Designing an antibody Fv against a Streptomyces ANTAR domain-containing protein

This site on a Streptomyces ANTAR domain-containing protein mixes acidic, basic and hydrophobic side chains across helices and a connecting loop. A binder must cover the greasy surfaces while compensating the polar groups it pulls away from water.

Target: MAEVAELRARNTQLGRALASRPVIDQARGMVMALAPCSSERAWDLLVDVSQRCNLKLRYVAAALVATTKGEVLPDQVQRELGRALRRLHTADRR

Starting design: VH: QVQLVQSGAEVKKPGASVKVSCKASGYIDKYDSIHWVRQAPGQGLEWMGYIIPESGRTKYNEKFKGKATMTSDTSASTAYMELSSLRSDDTAVYYCARELETYNAFDYWGQGTTVTVSS VL: DIVMTQSPSTLSASVGDRVTITCKASQSISTALAWYQQKPGKAPKLLISDASSLQSGVPSRFSGSGSGTEFTLTISSLQPDDFATYFCQQTPGTTDTFGQGTKLEIK

Folding the sequences together gives this model.
């Protein structure tokens, strides 16, 4: 109970801070919340998705951030993001 | 506000390498990127790849993997592109161009560097 | 991968003409398209970003339109300075981002 409330409060604070930042920093924050991971790991995940999709990093980031406004990820980005999140989760269990 | 100044023309023999520089005179932000574009004589524009100078992260057009290597020196505000194992069909003008993280186009271009590869 | 097809390859026209150059994307890119002008021996110059946003200092006779897969560049009344090669570029992708170019020649 206390951990959930603290996580929500932290996410709210991150959302406020991120609103004024570059779209790539906003996407990094979202990945950190989704997969709980370091900012460095979130960066590497976004780079990996960008490389696998043959899309610029900022376009992947913008697509991810746009989901907070109800937009849908492009199919390729959705697939590669899902794969990257699963790879991150598997690595963390070691 | 931003100028991109490239290194001078190069004449090389096949098998050599060349390193082209692109110096930015204005501020390059954390996620801004420097792109490299090739134009062979009488041909169109070919996108080669980019580097984000602050992080050193790169993305290459698959066509140029193994041919081009992009690096940066943020203390000198300079991006570099090295072409290896030069062949005569690498003869072209090579441009650098800036793309801001928040802007969807190449708003500033270097003047171009002519690389000529001849026997 | 996103493939750009630009047409025509060459266009002959006279001063005062209205001309249209077309780019088609192999998949939807929303409005993520730029147009460039290039004169012989010079670097490309940005004309239009985001399909329709005119770059500062570009004459208003230039306009861009389109979204999704089809885009056009229009010059409403050609001037002598407008004879050049024009390129479109899809801006999201990292493979073959430029169209083949359209050389606009004096008739």

All structures and effects on binding here come from computation, and none is measured. H: and L: mark the binder's heavy and light chains, and target residues have no prefix. Numbering is sequential along each chain. Each trial modifies the incumbent, the best design so far, and mutations carry forward only when the variant replaces it.

Trial 1. Problem: In CDR-H3, H:E99 forms salt bridges with K56 and R58, while H:E101 hydrogen-bonds to I24 and R58. What follows from E to D at position H:99 and E to Y at position H:101? Solution: Predicted affinity falls. The variant cannot be placed reliably. Aspartate may be too short for the salt bridges, but neither mutation is isolated.

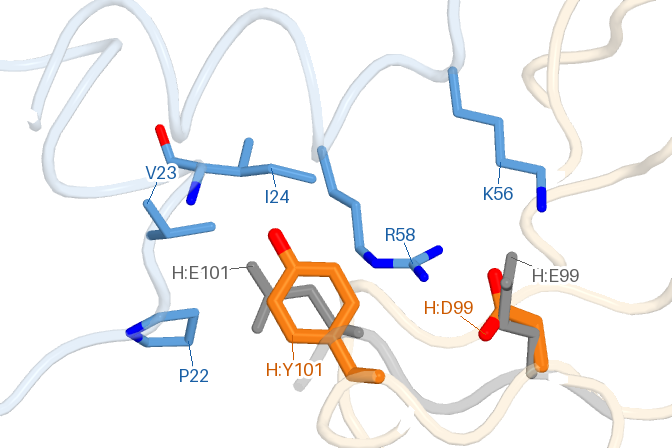
H:E99D and H:E101Y on the earlier pose near I24, K56 and R58, with old side chains gray, new ones orange and target residues blue. In every panel, a dashed line is a polar contact in that particular model; the text goes by what most predictions agree on, which may be fewer bonds.

Trial 2. Problem: In CDR-L3, L:T94 hydrogen-bonds to the N54 backbone and lies against N54, L55 and K56. How does T to W at position L:94 fare? Solution: It ranks lower. Its contacts are uncertain, but an indole plausibly crowds this closely fitted loop.

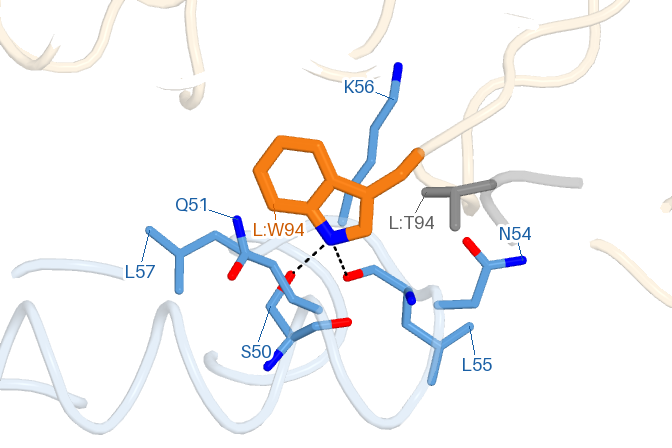
L:T94W beside N54, L55 and K56.

Trial 3. Problem: Neighboring L:T95 has no consistent target contact. What does T to L at position L:95 do? Solution: The modelled interaction gets weaker. No dependable structure emerges, and the contacts do not explain the loss.

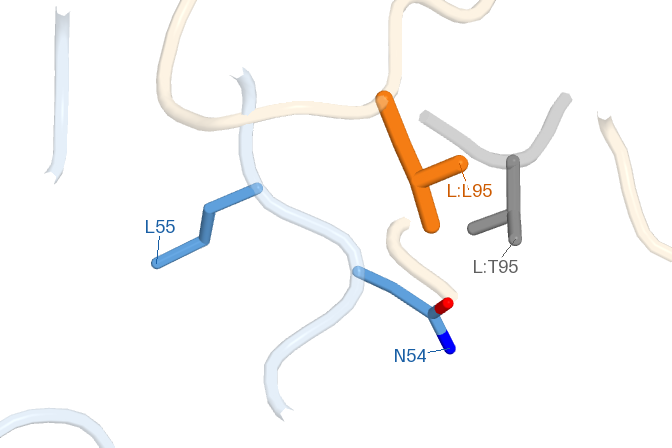
L:T95L on the earlier pose near N54 and L55.

Trial 4. Problem: H:E99 pairs with K56 and R58, whereas H:A105 has no regular target partner. What about E to S at position H:99 with A to G at position H:105? Solution: The pair is predicted to impair binding. The geometry is unresolved, but serine gives up a complementary charge and glycine may loosen CDR-H3.

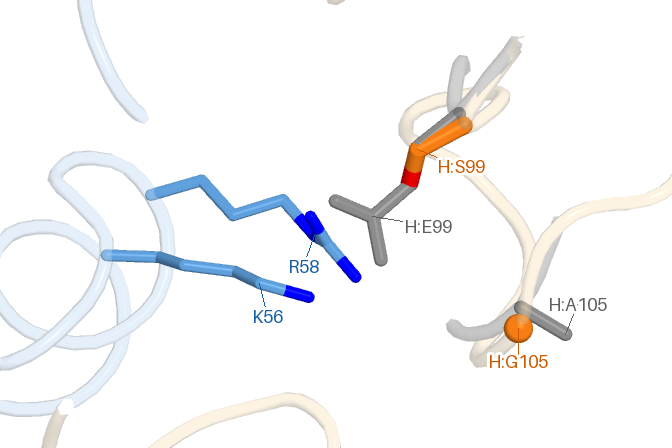
H:E99S and H:A105G on the earlier pose near K56 and R58.

Trial 5. Problem: The backbones of H:T58 and L:T91 hydrogen-bond to Q51 and K56 respectively, and H:N104 grazes R58 and Y59. What comes of T to P at position H:58, N to Y at position H:104 and T to Q at position L:91? Solution: The variant ranks lower. Its placement is uncertain. Proline could disturb the CDR-H2 backbone, or the larger side chains could crowd the interface.

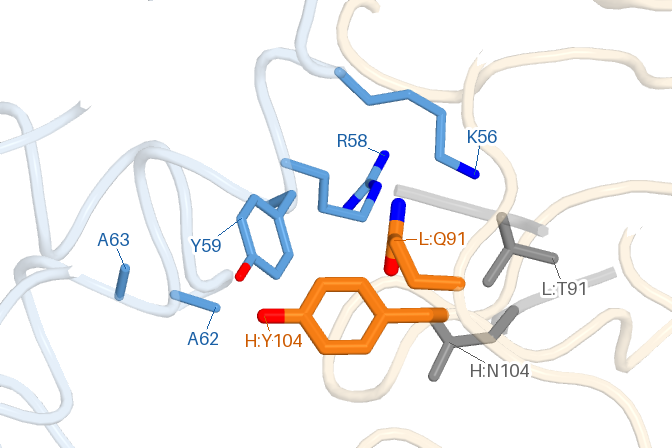
H:N104Y and L:T91Q near K56, R58 and Y59.

Trial 6. Problem: H:Y31 rests on I24, D25 and W43 and hydrogen-bonds to D25 and R28. H:Y50 skims S50, K56 and L57, while L:P92 meets Y59 and the K56 backbone. How do Y to P at position H:31, Y to W at position H:50 and P to A at position L:92 fare? Solution: Predicted affinity drops. The new contacts are unclear, though losing the H:Y31 ring and hydroxyl is a plausible cost.

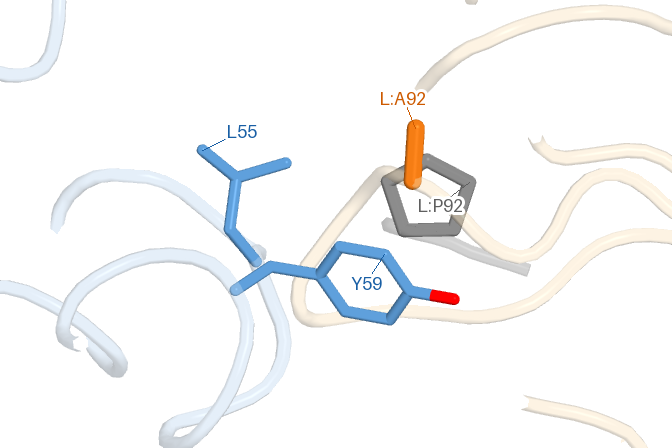
L:P92A on the earlier pose near L55 and Y59.

Trial 7. Problem: H:H35 sits against K56, which H:Y50 also brushes. What happens with H to Q at position H:35 and Y to Q at position H:50? Solution: The modelled interaction weakens, and the start remains the incumbent. No trustworthy pose results, but flexible amides may support the lysine less well than rings.

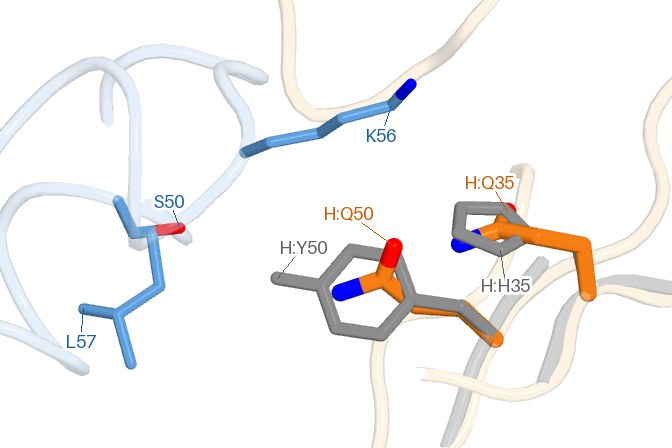
H:H35Q and H:Y50Q on the earlier pose near S50, K56 and L57.

Trial 8. Problem: L:P92 touches Y59 and shares a backbone hydrogen bond with K56. What does P to L at position L:92 do? Solution: Predicted affinity rises sharply, making this the incumbent. Leucine keeps both contacts and adds L55, probably filling that hydrophobic patch better. The pose also shifts: H:Y31 settles against R28, H:I52 meets V47, and H:Y50 hydrogen-bonds to Q51. The H:E99–R58 salt bridge and the H:K59–N54 and L:T91–K56 hydrogen bonds are lost.

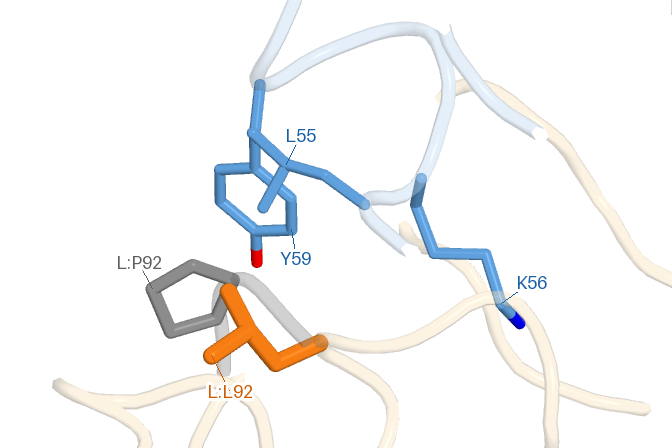
L:P92L beside L55, K56 and Y59.

Trial 9. Problem: L:L92 now covers L55 and Y59. How does L to F at position L:92 compare? Solution: Predicted affinity is essentially unchanged, so leucine stays. Phenylalanine makes the same contacts, suggesting that either sizeable hydrophobic side chain serves.

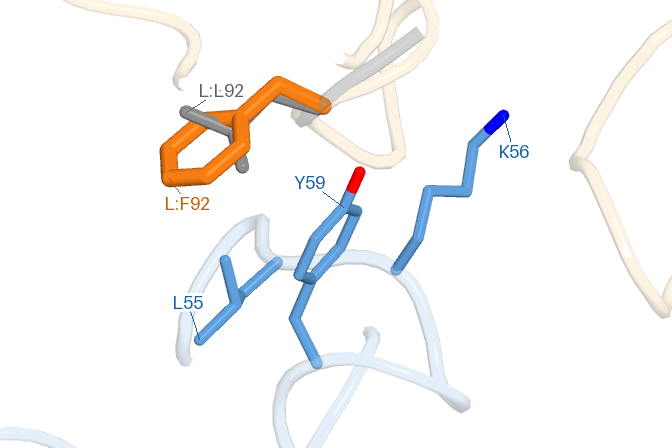
L:L92F beside L55, K56 and Y59.

Trial 10. Problem: H:N104 now lies against K56 and hydrogen-bonds to R58, and L:D96 forms a salt bridge with K56. What follows from N to E at position H:104 and D to A at position L:96? Solution: The design ranks lower. Glutamate gains a salt bridge to R58 and hydrogen bonds to K56 and Y59, but alanine abandons K56, and the H:I52–V47 and L:T94–N54 packing disappears. These losses apparently outweigh the gains.

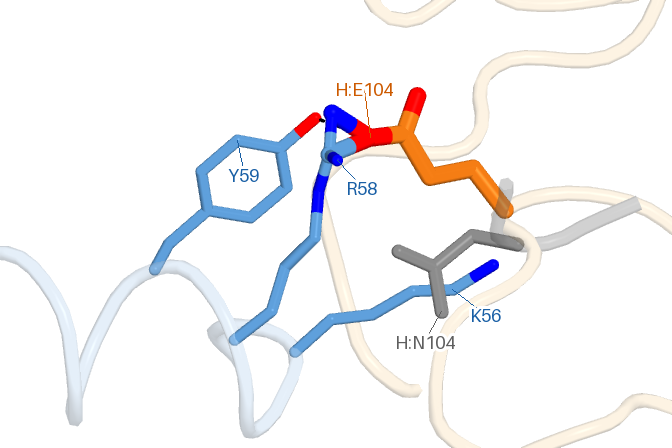
H:N104E near K56, R58 and Y59, with the old binder laid onto the new pose.

Trial 11. Problem: H:E101 grazes L57 and R58, H:N104 engages K56 and R58, and L:A32 touches Y59. What about E to P at position H:101, N to G at position H:104 and A to N at position L:32? Solution: The modelled interaction gets much weaker. Proline and glycine make only glancing contacts, while L:N32 trades Y59 packing for a hydrogen bond to R58. Lost packing and altered CDR-H3 flexibility may both contribute.

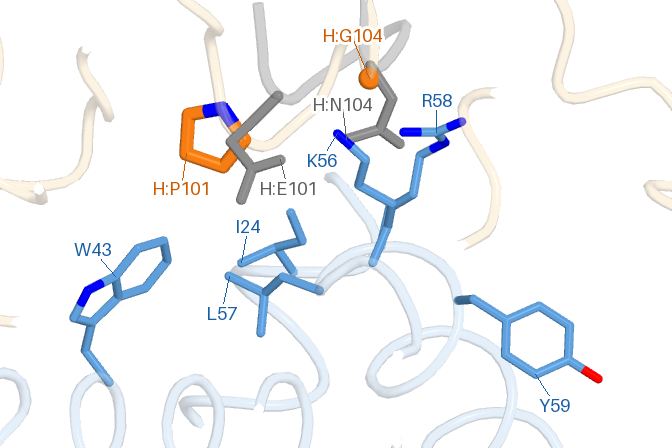
H:E101P and H:N104G near I24, K56 and R58.

Trial 12. Problem: H:Y31 hydrogen-bonds to D25 and R28, L:A32 touches Y59, and L:T91 skims K56 and Y59. How do Y to I at position H:31, A to W at position L:32 and T to E at position L:91 fare? Solution: Predicted affinity falls steeply. Isoleucine retains only W43, tryptophan lies against R58 and Y59, and glutamate scarcely reaches K56. The H:R57–D44 salt bridge and H:N104–R58 hydrogen bond also vanish, so lost polar pairing is a likely cause.

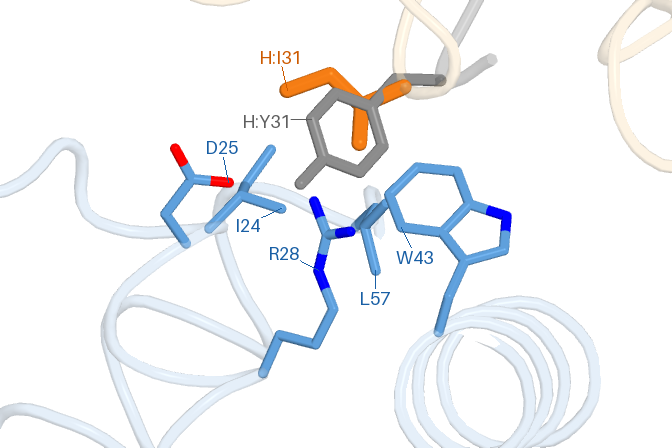
H:Y31I near D25, R28 and W43.

Trial 13. Problem: H:Y31 engages D25, R28 and W43, and L:D50 in CDR-L2 pairs with R58. What comes of Y to D at position H:31 and D to I at position L:50? Solution: They are predicted to impair binding. H:D31 forms a salt bridge with R28 and keeps W43 but loses D25. R58 loses its salt bridge and its hydrogen bond with H:N104, which the new charge pair seemingly cannot repay.

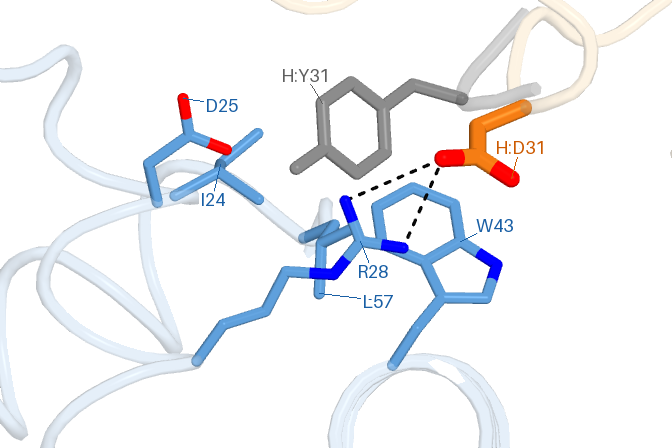
H:Y31D near D25, R28 and W43.

Trial 14. Problem: H:R57 forms salt bridges with D44 and D48 and contacts V47 and Q51. H:E101 brushes L57 and R58, and H:N104 engages K56 and R58. What happens with R to S at position H:57, E to Y at position H:101 and N to S at position H:104? Solution: The variant ranks lower. Tyrosine reaches I24 and W43, but H:S57 keeps only a hydrogen bond to Q51, and H:S104 makes little contact. Leaving the acidic patch unpaired probably contributes.

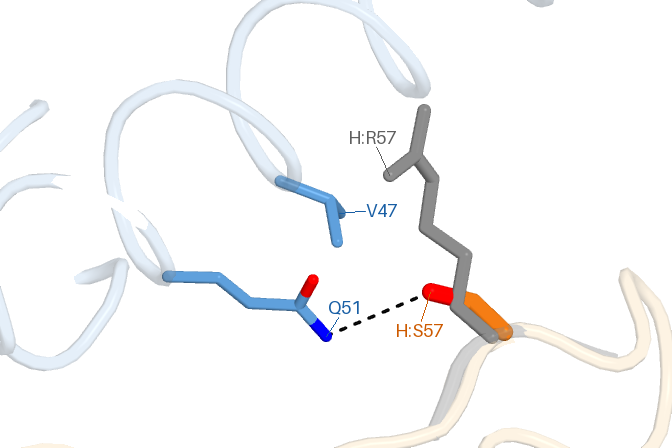
H:R57S near V47 and Q51, with the old binder laid onto the new pose.

Trial 15. Problem: H:K30 sits near the likewise positive R28, and H:I52 touches V47. What do K to E at position H:30 and I to Y at position H:52 do? Solution: The modelled interaction gets stronger, and both enter the incumbent. Glutamate forms a salt bridge with R28, and tyrosine spans W43 and V47. H:Y31 gains packing against D25, while L:T94 loses it against N54. Replacing repulsion with attraction and covering more hydrophobic surface could each help.

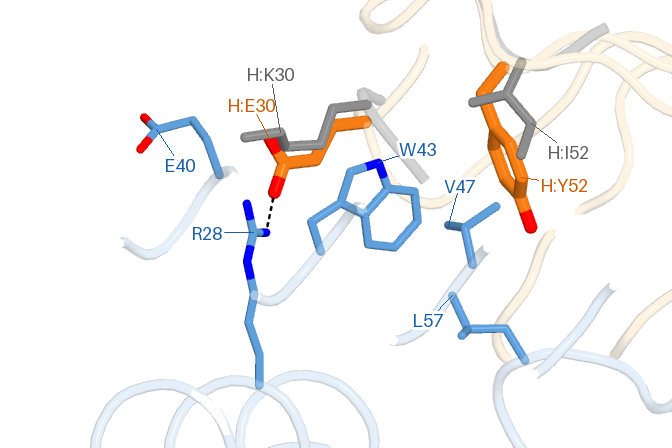
H:K30E and H:I52Y near R28, W43 and V47.

Trial 16. Problem: H:Y31 contacts I24, D25, R28 and W43, while H:Y52 covers W43 and V47. What follows from Y to V at both positions, H:31 and H:52? Solution: The design ranks far lower. H:V31 touches I24 and W43 without hydrogen bonding, H:V52 loses steady contact, and H:R57, H:T58 and H:K59 lose their hydrogen bonds to Q51. Valine probably lacks the reach and polarity to hold this arrangement together.

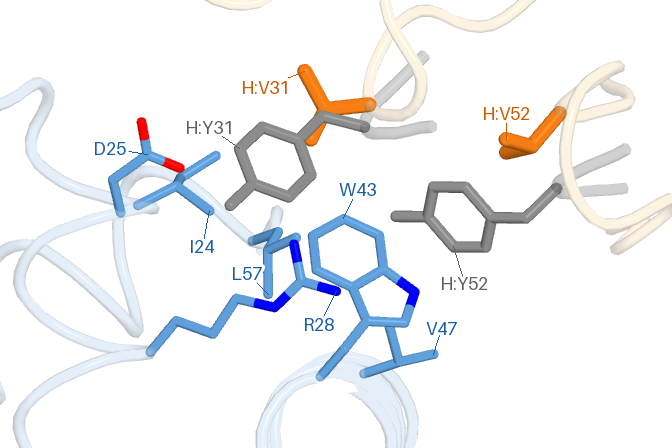
H:Y31V and H:Y52V near D25, R28, W43 and V47.

Trial 17. Problem: H:E101 now touches I24 and hydrogen-bonds to the L57 and R58 backbone. H:Y103 grazes R58, and L:G93 skims N54, L55 and K56. How do E to Y at position H:101, Y to N at position H:103 and G to Q at position L:93 fare? Solution: Predicted affinity rises, and all three are kept. H:Y101 rests on I24, the H:N103 backbone hydrogen-bonds to R58, and L:Q93 and L:T95 close against N54, which regains its hydrogen bond with H:K59. A snugger fit around N54 may help, though no mutation can be credited alone.

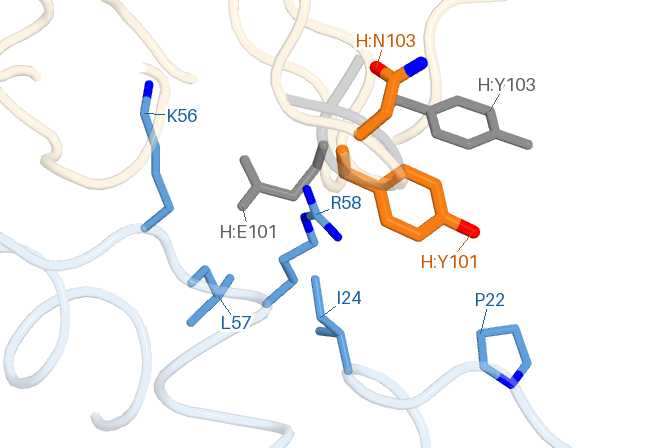
H:E101Y and H:Y103N near I24, L57 and R58.

The best design combines the mutations of trials 8, 15 and 17. It ranks far above the start, and its interface is predicted with confidence.

Final design: VH: QVQLVQSGAEVKKPGASVKVSCKASGYIDEYDSIHWVRQAPGQGLEWMGYIYPESGRTKYNEKFKGKATMTSDTSASTAYMELSSLRSDDTAVYYCARELYTNNAFDYWGQGTTVTVSS VL: DIVMTQSPSTLSASVGDRVTITCKASQSISTALAWYQQKPGKAPKLLISDASSLQSGVPSRFSGSGSGTEFTLTISSLQPDDFATYFCQQTLQTTDTFGQGTKLEIK

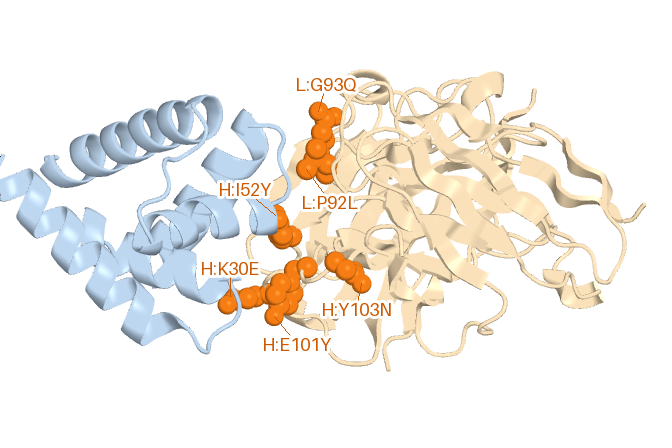
The final complex, with the target pale blue, the binder pale orange and side chains that differ from the start as orange spheres.

The predictions favor a sizeable hydrophobic residue, leucine or phenylalanine, at L:92 against L55 and Y59, the only gain traced to one position. They also favor tyrosine at H:31, combining packing with hydrogen bonds to D25 and R28, and at H:52, covering W43 and V47. Charges are best matched locally: acids at H:30 for R28, at H:99 and L:96 for K56, and at L:50 for R58, with arginine at H:57 for D48. Compact polar residues suit H:104 beside R58, and L:94 and L:95 beside N54.

Most of these preferences are inferred from combined mutations. With that caution, the predictions argue against shrinking the tyrosines at H:31 and H:52, removing established charge partners, or putting larger hydrophobic side chains at L:94 and L:95.